Q: What is the target, and where is its site?

A: It is a CYTH domain-containing protein from an Acholeplasmataceae bacterium. The site is mostly strands and loops, mixing hydrophobic and charged side chains. Structures and binding effects here are computed estimates, with no experiment behind them.

Q: The target is: MYQNIEIEFKSKLSFEDYQKIFAKFYLEGNLFKQTNYYFDTTSLDLLHKNIILRIREKGYNYKITLKISEGVGSLESHVIIDAAIKEKYLKEGFNTSLYFPNYNYDVVFQTSLLNHRAITPYENGVIFLDKCEYNNLIDYEVEFEHDNYELGKKIFENFLKKLDIPYTKTNRKSRRAIESMNK

The starting minibinder, our first running best, is: SRFERIKAELREALRTAGPDLEFEFQFLLEEVEKSEAAYREAREQGDPDAIAKILHKLDALEAMMRRDERRAQ

Predicted structure:
């Protein structure tokens, strides 16, 4: 298990603003697919506690992530798995204490999200431009990851202002995907 | 070459990485290898637009490598 702190800023995008960023940074060659498989108890206990549990598939690589709030950012805990274990957990679920000693939940697969992610360096951080597909919905967002919260916040605000993109609040991908399952 | 320098750095990182960073470094190595193959082909065809796009992608891959290296510390 490996852990890190993530500090990121994000805004929802219209399709037009997604295209604006895409063209501005010449991102057509920088698209990468990843799939998130979200897990929770049948009563959605993790969602109610603002905890994210997912398997991420990227290429032929699979990783479990537990993500919780930590100060101004998030603490992420990661475990590498293989395709056979991913398939087993999608079918049968698993108990989180196998990997995360302080978390004892019987979780089952809820839903997935396909992310077409473009990546570009920006101001000592990284911009992620996401086209997300889940439960017959499509939305767009931009994320900026930076090591310093106060500086990163200013950089992201200036980025949106320079491109004439309004800041629009959005929920985490996991919440959007799970909540849309009732539609 | 720039490709060889980046690949060497990724292979070294893979020898020492924990599970999350192994996941990220392996993905980056795969993408750099694909980009190098595409670069050689674009050069043989004399396609400057393809070359420019491939080098722009390599810039992004290198930036991600530097980010992941900082997280390894």
């Amino acid at each position: 298990m490996y852990q890190n702190i993530e500090i990121e800023f994000k805004s929802k995008l219209s399709f037009e603003d997604y295209q604006k960023i895409f063209a501005k940074f010449y991102l057509e060659g920088n698209l990468f697919k990843q799939t998130n498989y979200y897990f929770d108890t049948t009563s959605l206990d993790l969602l109610h506690k603002n905890i994210i549990l997912r398997i991420r598939e990227k290429g032929y690589n699979y990783k479990i992530t537990l993500k919780i709030s930590e100060g101004v950012g998030s603490l992420e805990s990661h475990v590498i798995i293989d395709a056979a274990i991913k398939e087993k957990y999608l079918k049968e679920g698993f108990n989180t204490s196998l990997y995360f000693p302080n978390y004892n939940y019987d979780v089952v697969f809820q839903t997935s999200l396909l992310n077409h992610r473009a990546i570009t360096p920006y101001e000592n951080g990284v911009i992620f431009l996401d086209k997300c597909e889940y439960n017959n919905l499509i939305d767009y967002e931009v994320e900026f990851e930076h090591d310093n919260y106060e500086l990163g916040k200013k950089i992201f605000e200036n980025f949106l202002k320079k491109l004439d993109i309004p800041y629009t609040k959005t929920n985490r991908k996991s919440r959007r995907a799970i909540e849309s399952m009732n539609k | 070459s720039r490709f060889e320098r980046i690949k060497a750095e990724l292979r070294e990182a893979l020898r020492t990485a924990g599970p999350d960073l192994e996941f990220e470094f392996q993905f980056l190595l795969e993408e750099v290898e694909k980009s190098e193959a595409a670069y050689r082909e674009a050069r043989e065809q004399g396609d400057p637009d393809a070359i420019a796009k491939i080098l722009h992608k390599l810039d992004a891959l290198e930036a991600m490598m530097r980010r992941d290296e900082r997280r390894a510390q």

Claim: the R67→Y variant binds better than the running best. Agree or disagree?

A: Agree, it is predicted to bind better. In the binder's third helix, arginine forms a salt bridge with target E145. Tyrosine hydrogen-bonds to E145 and also packs against target V126, so it plausibly suits a spot that is both polar and greasy. The mutation is kept.

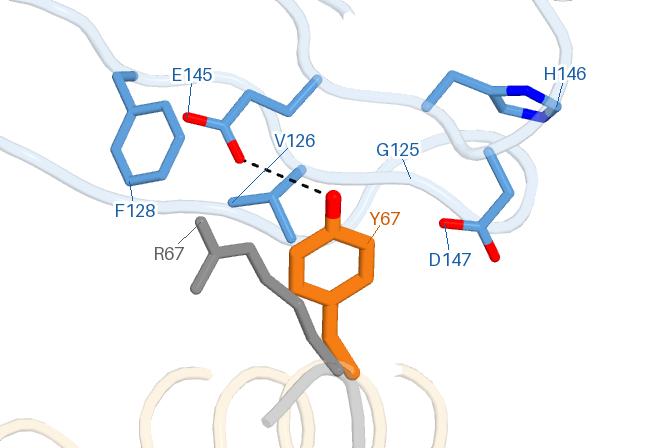
R67→Y near target V126, F128 and E145, with the old side chain gray, the new one orange and the target's residues blue. Throughout, dashed lines are the polar contacts of just the one model drawn; the text goes by what most predictions agree on, which may be fewer bonds.

Q: Is D20→E likely to make the binder stickier?

A: No, likely unchanged. In the second helix, aspartate touches target Y2 and H78. The longer glutamate stays against Y2 and adds a backbone hydrogen bond there, but leaves H78, apparently an even trade. The running best stands.

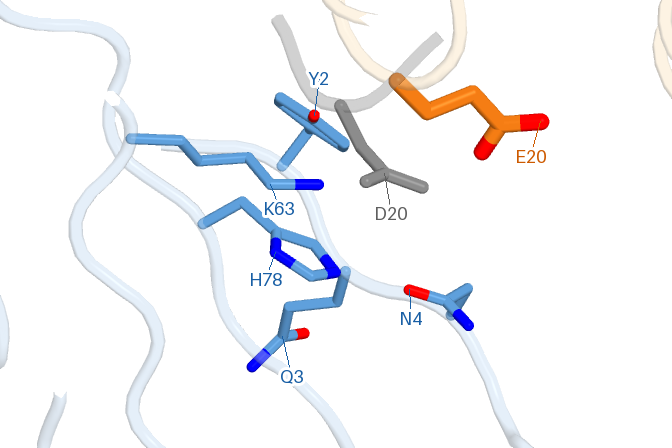
D20→E near target Y2 and H78.

Q: What happens to binding with F23→W and E24→Y?

A: It likely drops sharply, and no reliable pose emerges. In the second helix, F23 nestles among target R56, K58, N61, Y62, K63 and I80, while E24 pairs with both lysines. Tryptophan may be too bulky, and tyrosine gives up the charge, but either could be responsible.

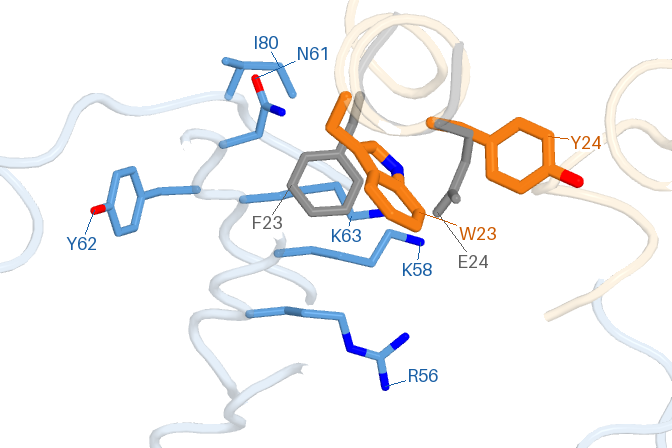
F23→W and E24→Y overlaid on the earlier pose, near target K58, Y62, K63 and I80.

Q: If the H56→R variant were built, would it beat the running best?

A: Probably not; they'd be even. This third-helix histidine hydrogen-bonds to the backbone of target F25 and Y26, whereas arginine finds no lasting partner. Those bonds seem to contribute little, and histidine stays.

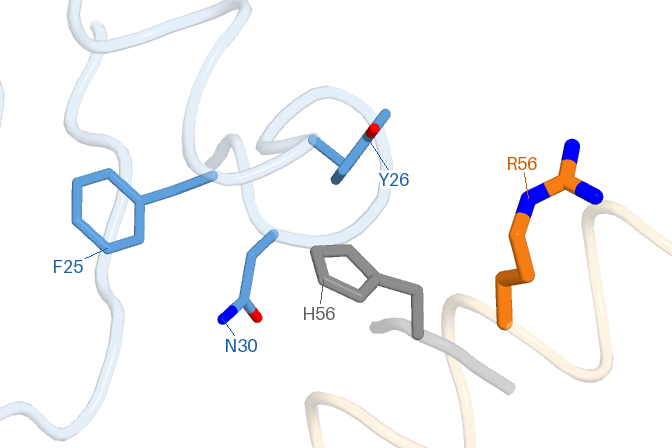
H56→R near target F25, Y26 and N30.

Q: Are E24→Y and R71→I likely to hurt the interaction?

A: Yes, they likely hurt it badly, leaving the binder's placement uncertain. R71, late in the third helix, only grazes target N4, while E24 has salt bridges to target K58 and K63. Both variants containing E24→Y fare poorly, which suggests the acid matters, though neither isolates it.

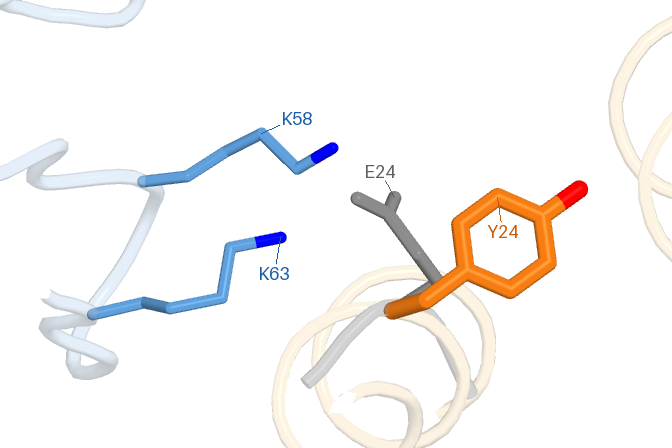
E24→Y overlaid on the earlier pose, near target K58 and K63.

Q: Claim: F27→N with E30→R makes a better binder. Agree or disagree?

A: Disagree; predicted binding is far worse, with no dependable pose. In the second helix, F27 lies against target F32 and K58, and E30 hydrogen-bonds to target N61. Losing the ring may cost hydrophobic packing, and arginine may be unwelcome near the target's lysines.

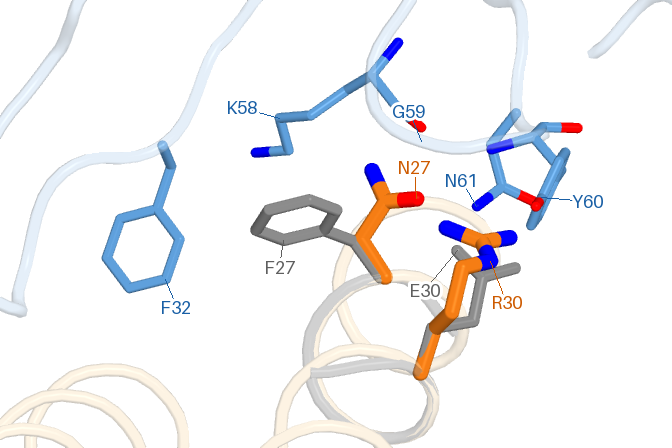
F27→N and E30→R overlaid on the earlier pose, near target F32, K58 and N61.

Q: Are D20→E and A63→F likely to make the binder stickier?

A: Yes, likely much stickier. In the third helix, alanine reaches only target P121, while phenylalanine covers I119, T120, P121 and V126. E20 still rests on target Y2. Since D20→E alone is neutral, the gain probably comes from the ring burying this largely hydrophobic patch. Both mutations join the running best.

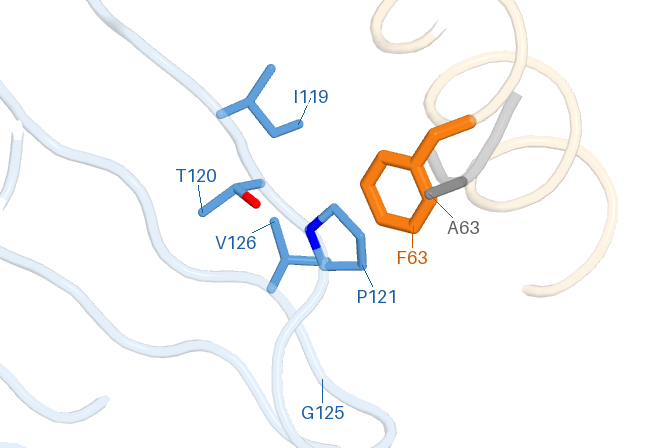
A63→F near target I119, T120, P121 and V126.

Q: What happens to binding in the A60→D variant?

A: It likely goes down. This third-helix alanine sits against target N30. Aspartate hydrogen-bonds to N30 and touches target P121, but the binder's F63 loses target I119 and V126. A charge here may disturb the neighboring hydrophobic packing, so alanine stays.

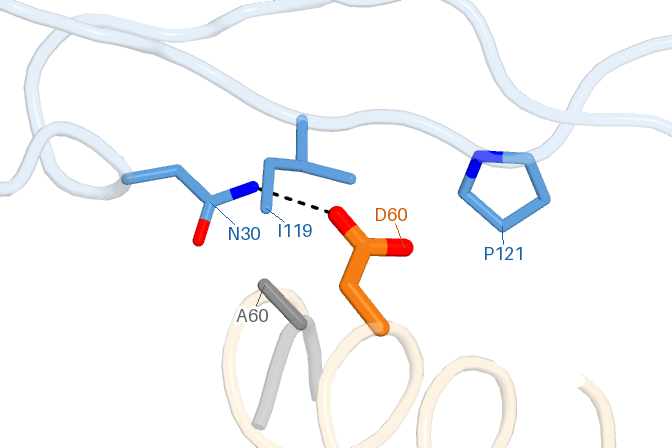
A60→D near target N30, I119 and P121.

Q: Would a variant with E31→F and K53→E beat the running best?

A: Probably not; it would fall short. Second-helix position 31 touches target F32 either way, but the binder's K57 and L61 lose that ring. In the third helix, K53's salt bridge with target E28 gives way to two negative charges close together. Repulsion is a plausible cause, though the mutations aren't separated.

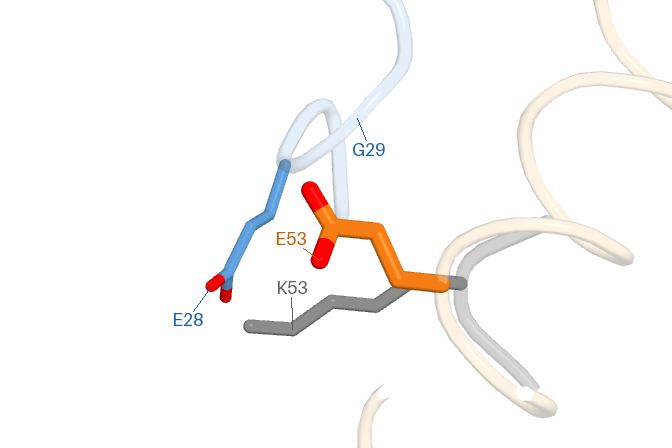
K53→E near target E28 and G29.

Q: Are F23→Q and A60→S likely to hurt the interaction?

A: Yes, likely severely, and no trustworthy pose is found. Glutamine removes the ring lodged among target K58, Y62, K63 and I80, while serine adds a hydroxyl beside target N30. Losing the ring is the bigger chemical change, but serine may share the blame.

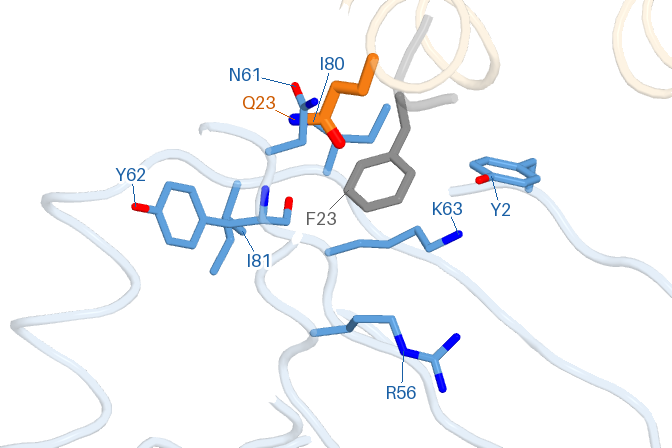
F23→Q near target Y62, K63 and I80.

Q: Claim: F27→M with F63→N improves on the running best. Agree or disagree?

A: Disagree; it is predicted to bind far worse, without a clear pose. F27 contacts target F32, K58 and G59, and F63 covers the patch around target I119. Flexible methionine and small, polar asparagine may be poor substitutes for broad rings, though their separate costs are unknown.

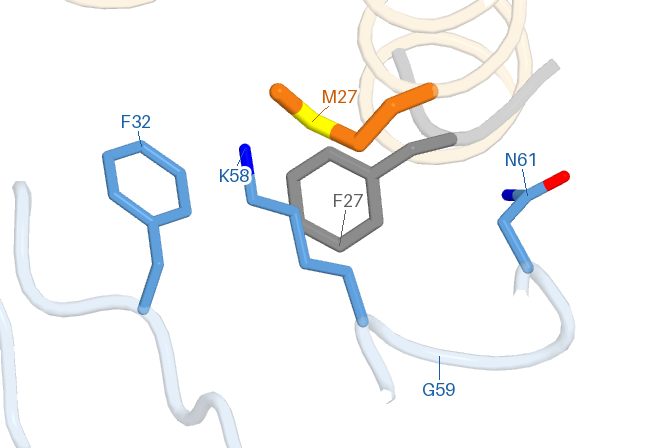
F27→M near target F32, K58 and G59.

Q: Are K57→R and L61→I likely to make the binder stickier?

A: Yes, likely stickier. Both third-helix positions touch target F32 before and after. Arginine also meets target G29 and hydrogen-bonds to the backbone of G29 and L31, while the binder's Y67 gains target F128. Arginine's several hydrogen-bond donors may suit this loop, but isoleucine could contribute too. Both are carried forward.

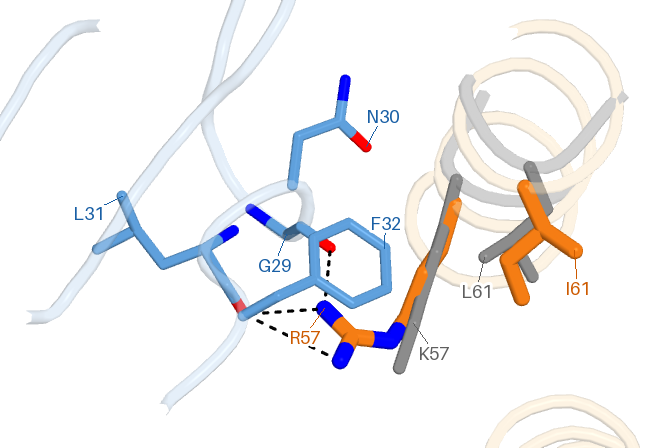
K57→R and L61→I near target G29, L31 and F32.

Q: What happens to binding with F23→R and H56→R?

A: It likely falls steeply. R23 keeps target N61 and I80 and hydrogen-bonds to the I81 backbone, but loses K58, Y62 and K63. R56 trades histidine's hydrogen bonds to target Y26 and N30 for one to the E28 backbone. H56→R is neutral in an earlier design, so suspicion falls on replacing the ring with a positive charge near the target's lysines.

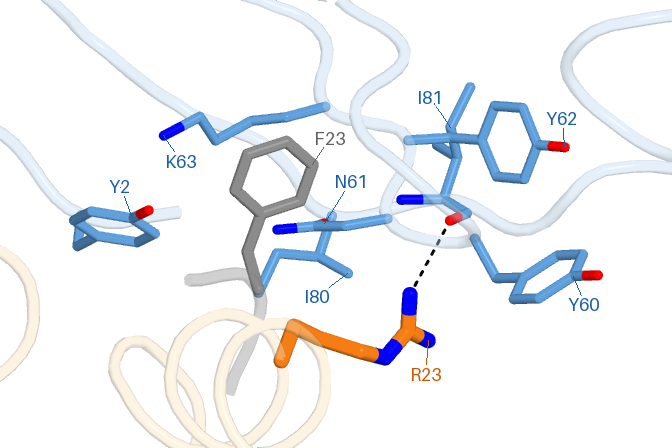
F23→R near target N61, Y62, K63 and I80.

Q: Would H56→R alone beat the current running best?

A: Probably not; they'd be level. Histidine's hydrogen bonds vanish and arginine only brushes target Y26, E28 and N30, at no apparent cost. That points to F23→R as the cause of the previous drop. Histidine remains.

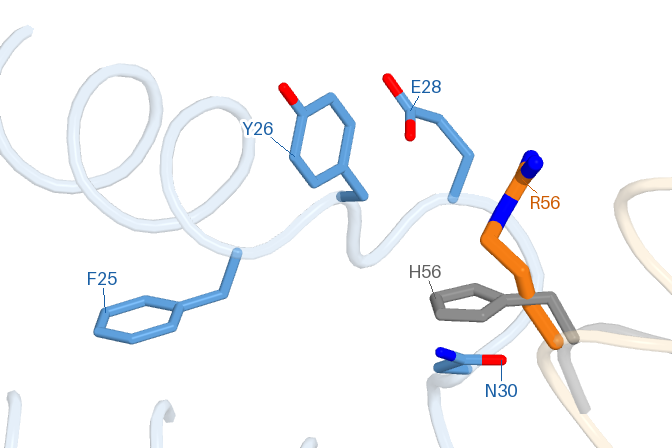
H56→R near target Y26, E28 and N30.

Q: Are E20→Q and R57→E likely to hurt the interaction?

A: Yes, they likely do. Q20 still lies against target Y2. E57 keeps target G29 but loses F32 and both backbone hydrogen bonds. Glutamate cannot donate to backbone carbonyls, which may explain the decline, although E20→Q isn't assessed alone.

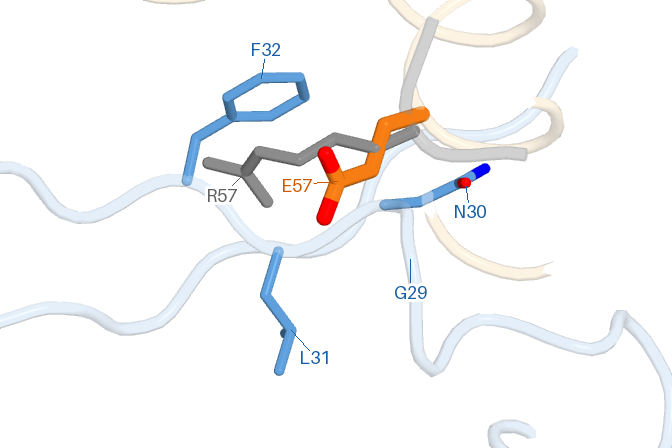
R57→E near target G29, L31 and F32.

Q: Claim: F63→I with M64→Y gives a better binder. Agree or disagree?

A: Disagree; predicted binding is about equal. I63 retains target I119 and P121 but not T120 or V126. Next door, tyrosine touches target F32 and I119, as methionine does. Other hydrophobic side chains seem tolerated here, though one mutation may offset the other. Neither is kept.

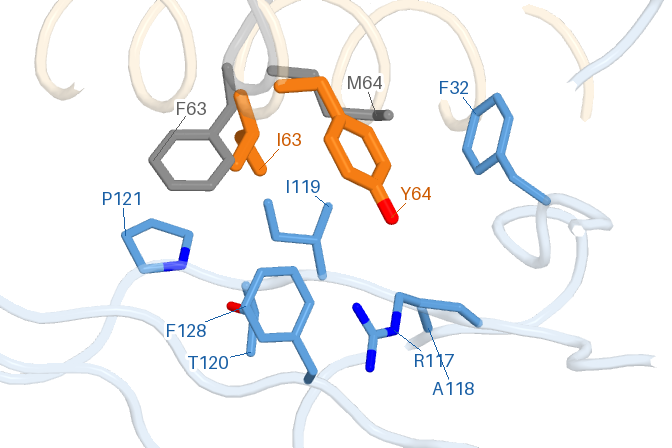
F63→I and M64→Y near target F32, I119 and P121.

Q: Which design is best overall?

A: The one combining D20→E, K57→R, L61→I, A63→F and R67→Y. It is predicted to bind far better than the start, with a confidently modeled interface.

Its sequence is: SRFERIKAELREALRTAGPELEFEFQFLLEEVEKSEAAYREAREQGDPDAIAKILHRLDAIEFMMRYDERRAQ

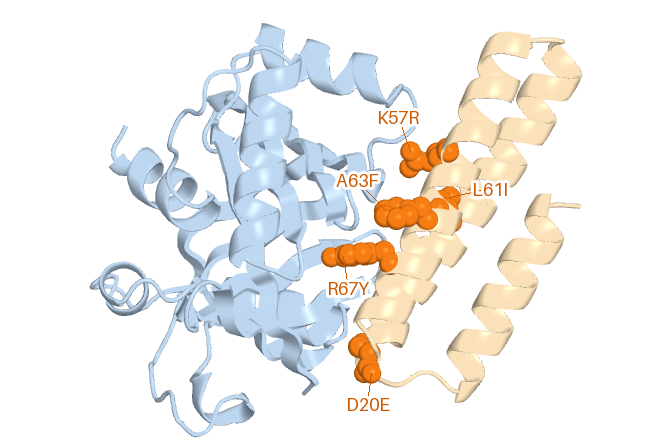
The final complex, with the target pale blue, the binder pale orange and side chains that differ from the start as orange spheres.

Q: What does this target want from a binder?

A: On the binder's second helix, the predictions favor phenylalanine at 23, amid target K58, Y62, K63 and I80, and at 27, against target F32. They also favor an acid at 24 facing the two lysines. The evidence for 24 and 27 comes only from paired mutations.

On the third helix, they favor a large hydrophobic side chain at 63 over target I119 and P121, and tyrosine at 67 between target V126 and E145. Arginine at 57, bonding to the target's loop backbone, does well together with isoleucine at 61, and alanine suits 60. Positions 20 and 56 look more forgiving.

They argue against an acid at 60 and, less directly, against acids at 53 or 57, replacing F23, or putting polar side chains in place of F27 or F63.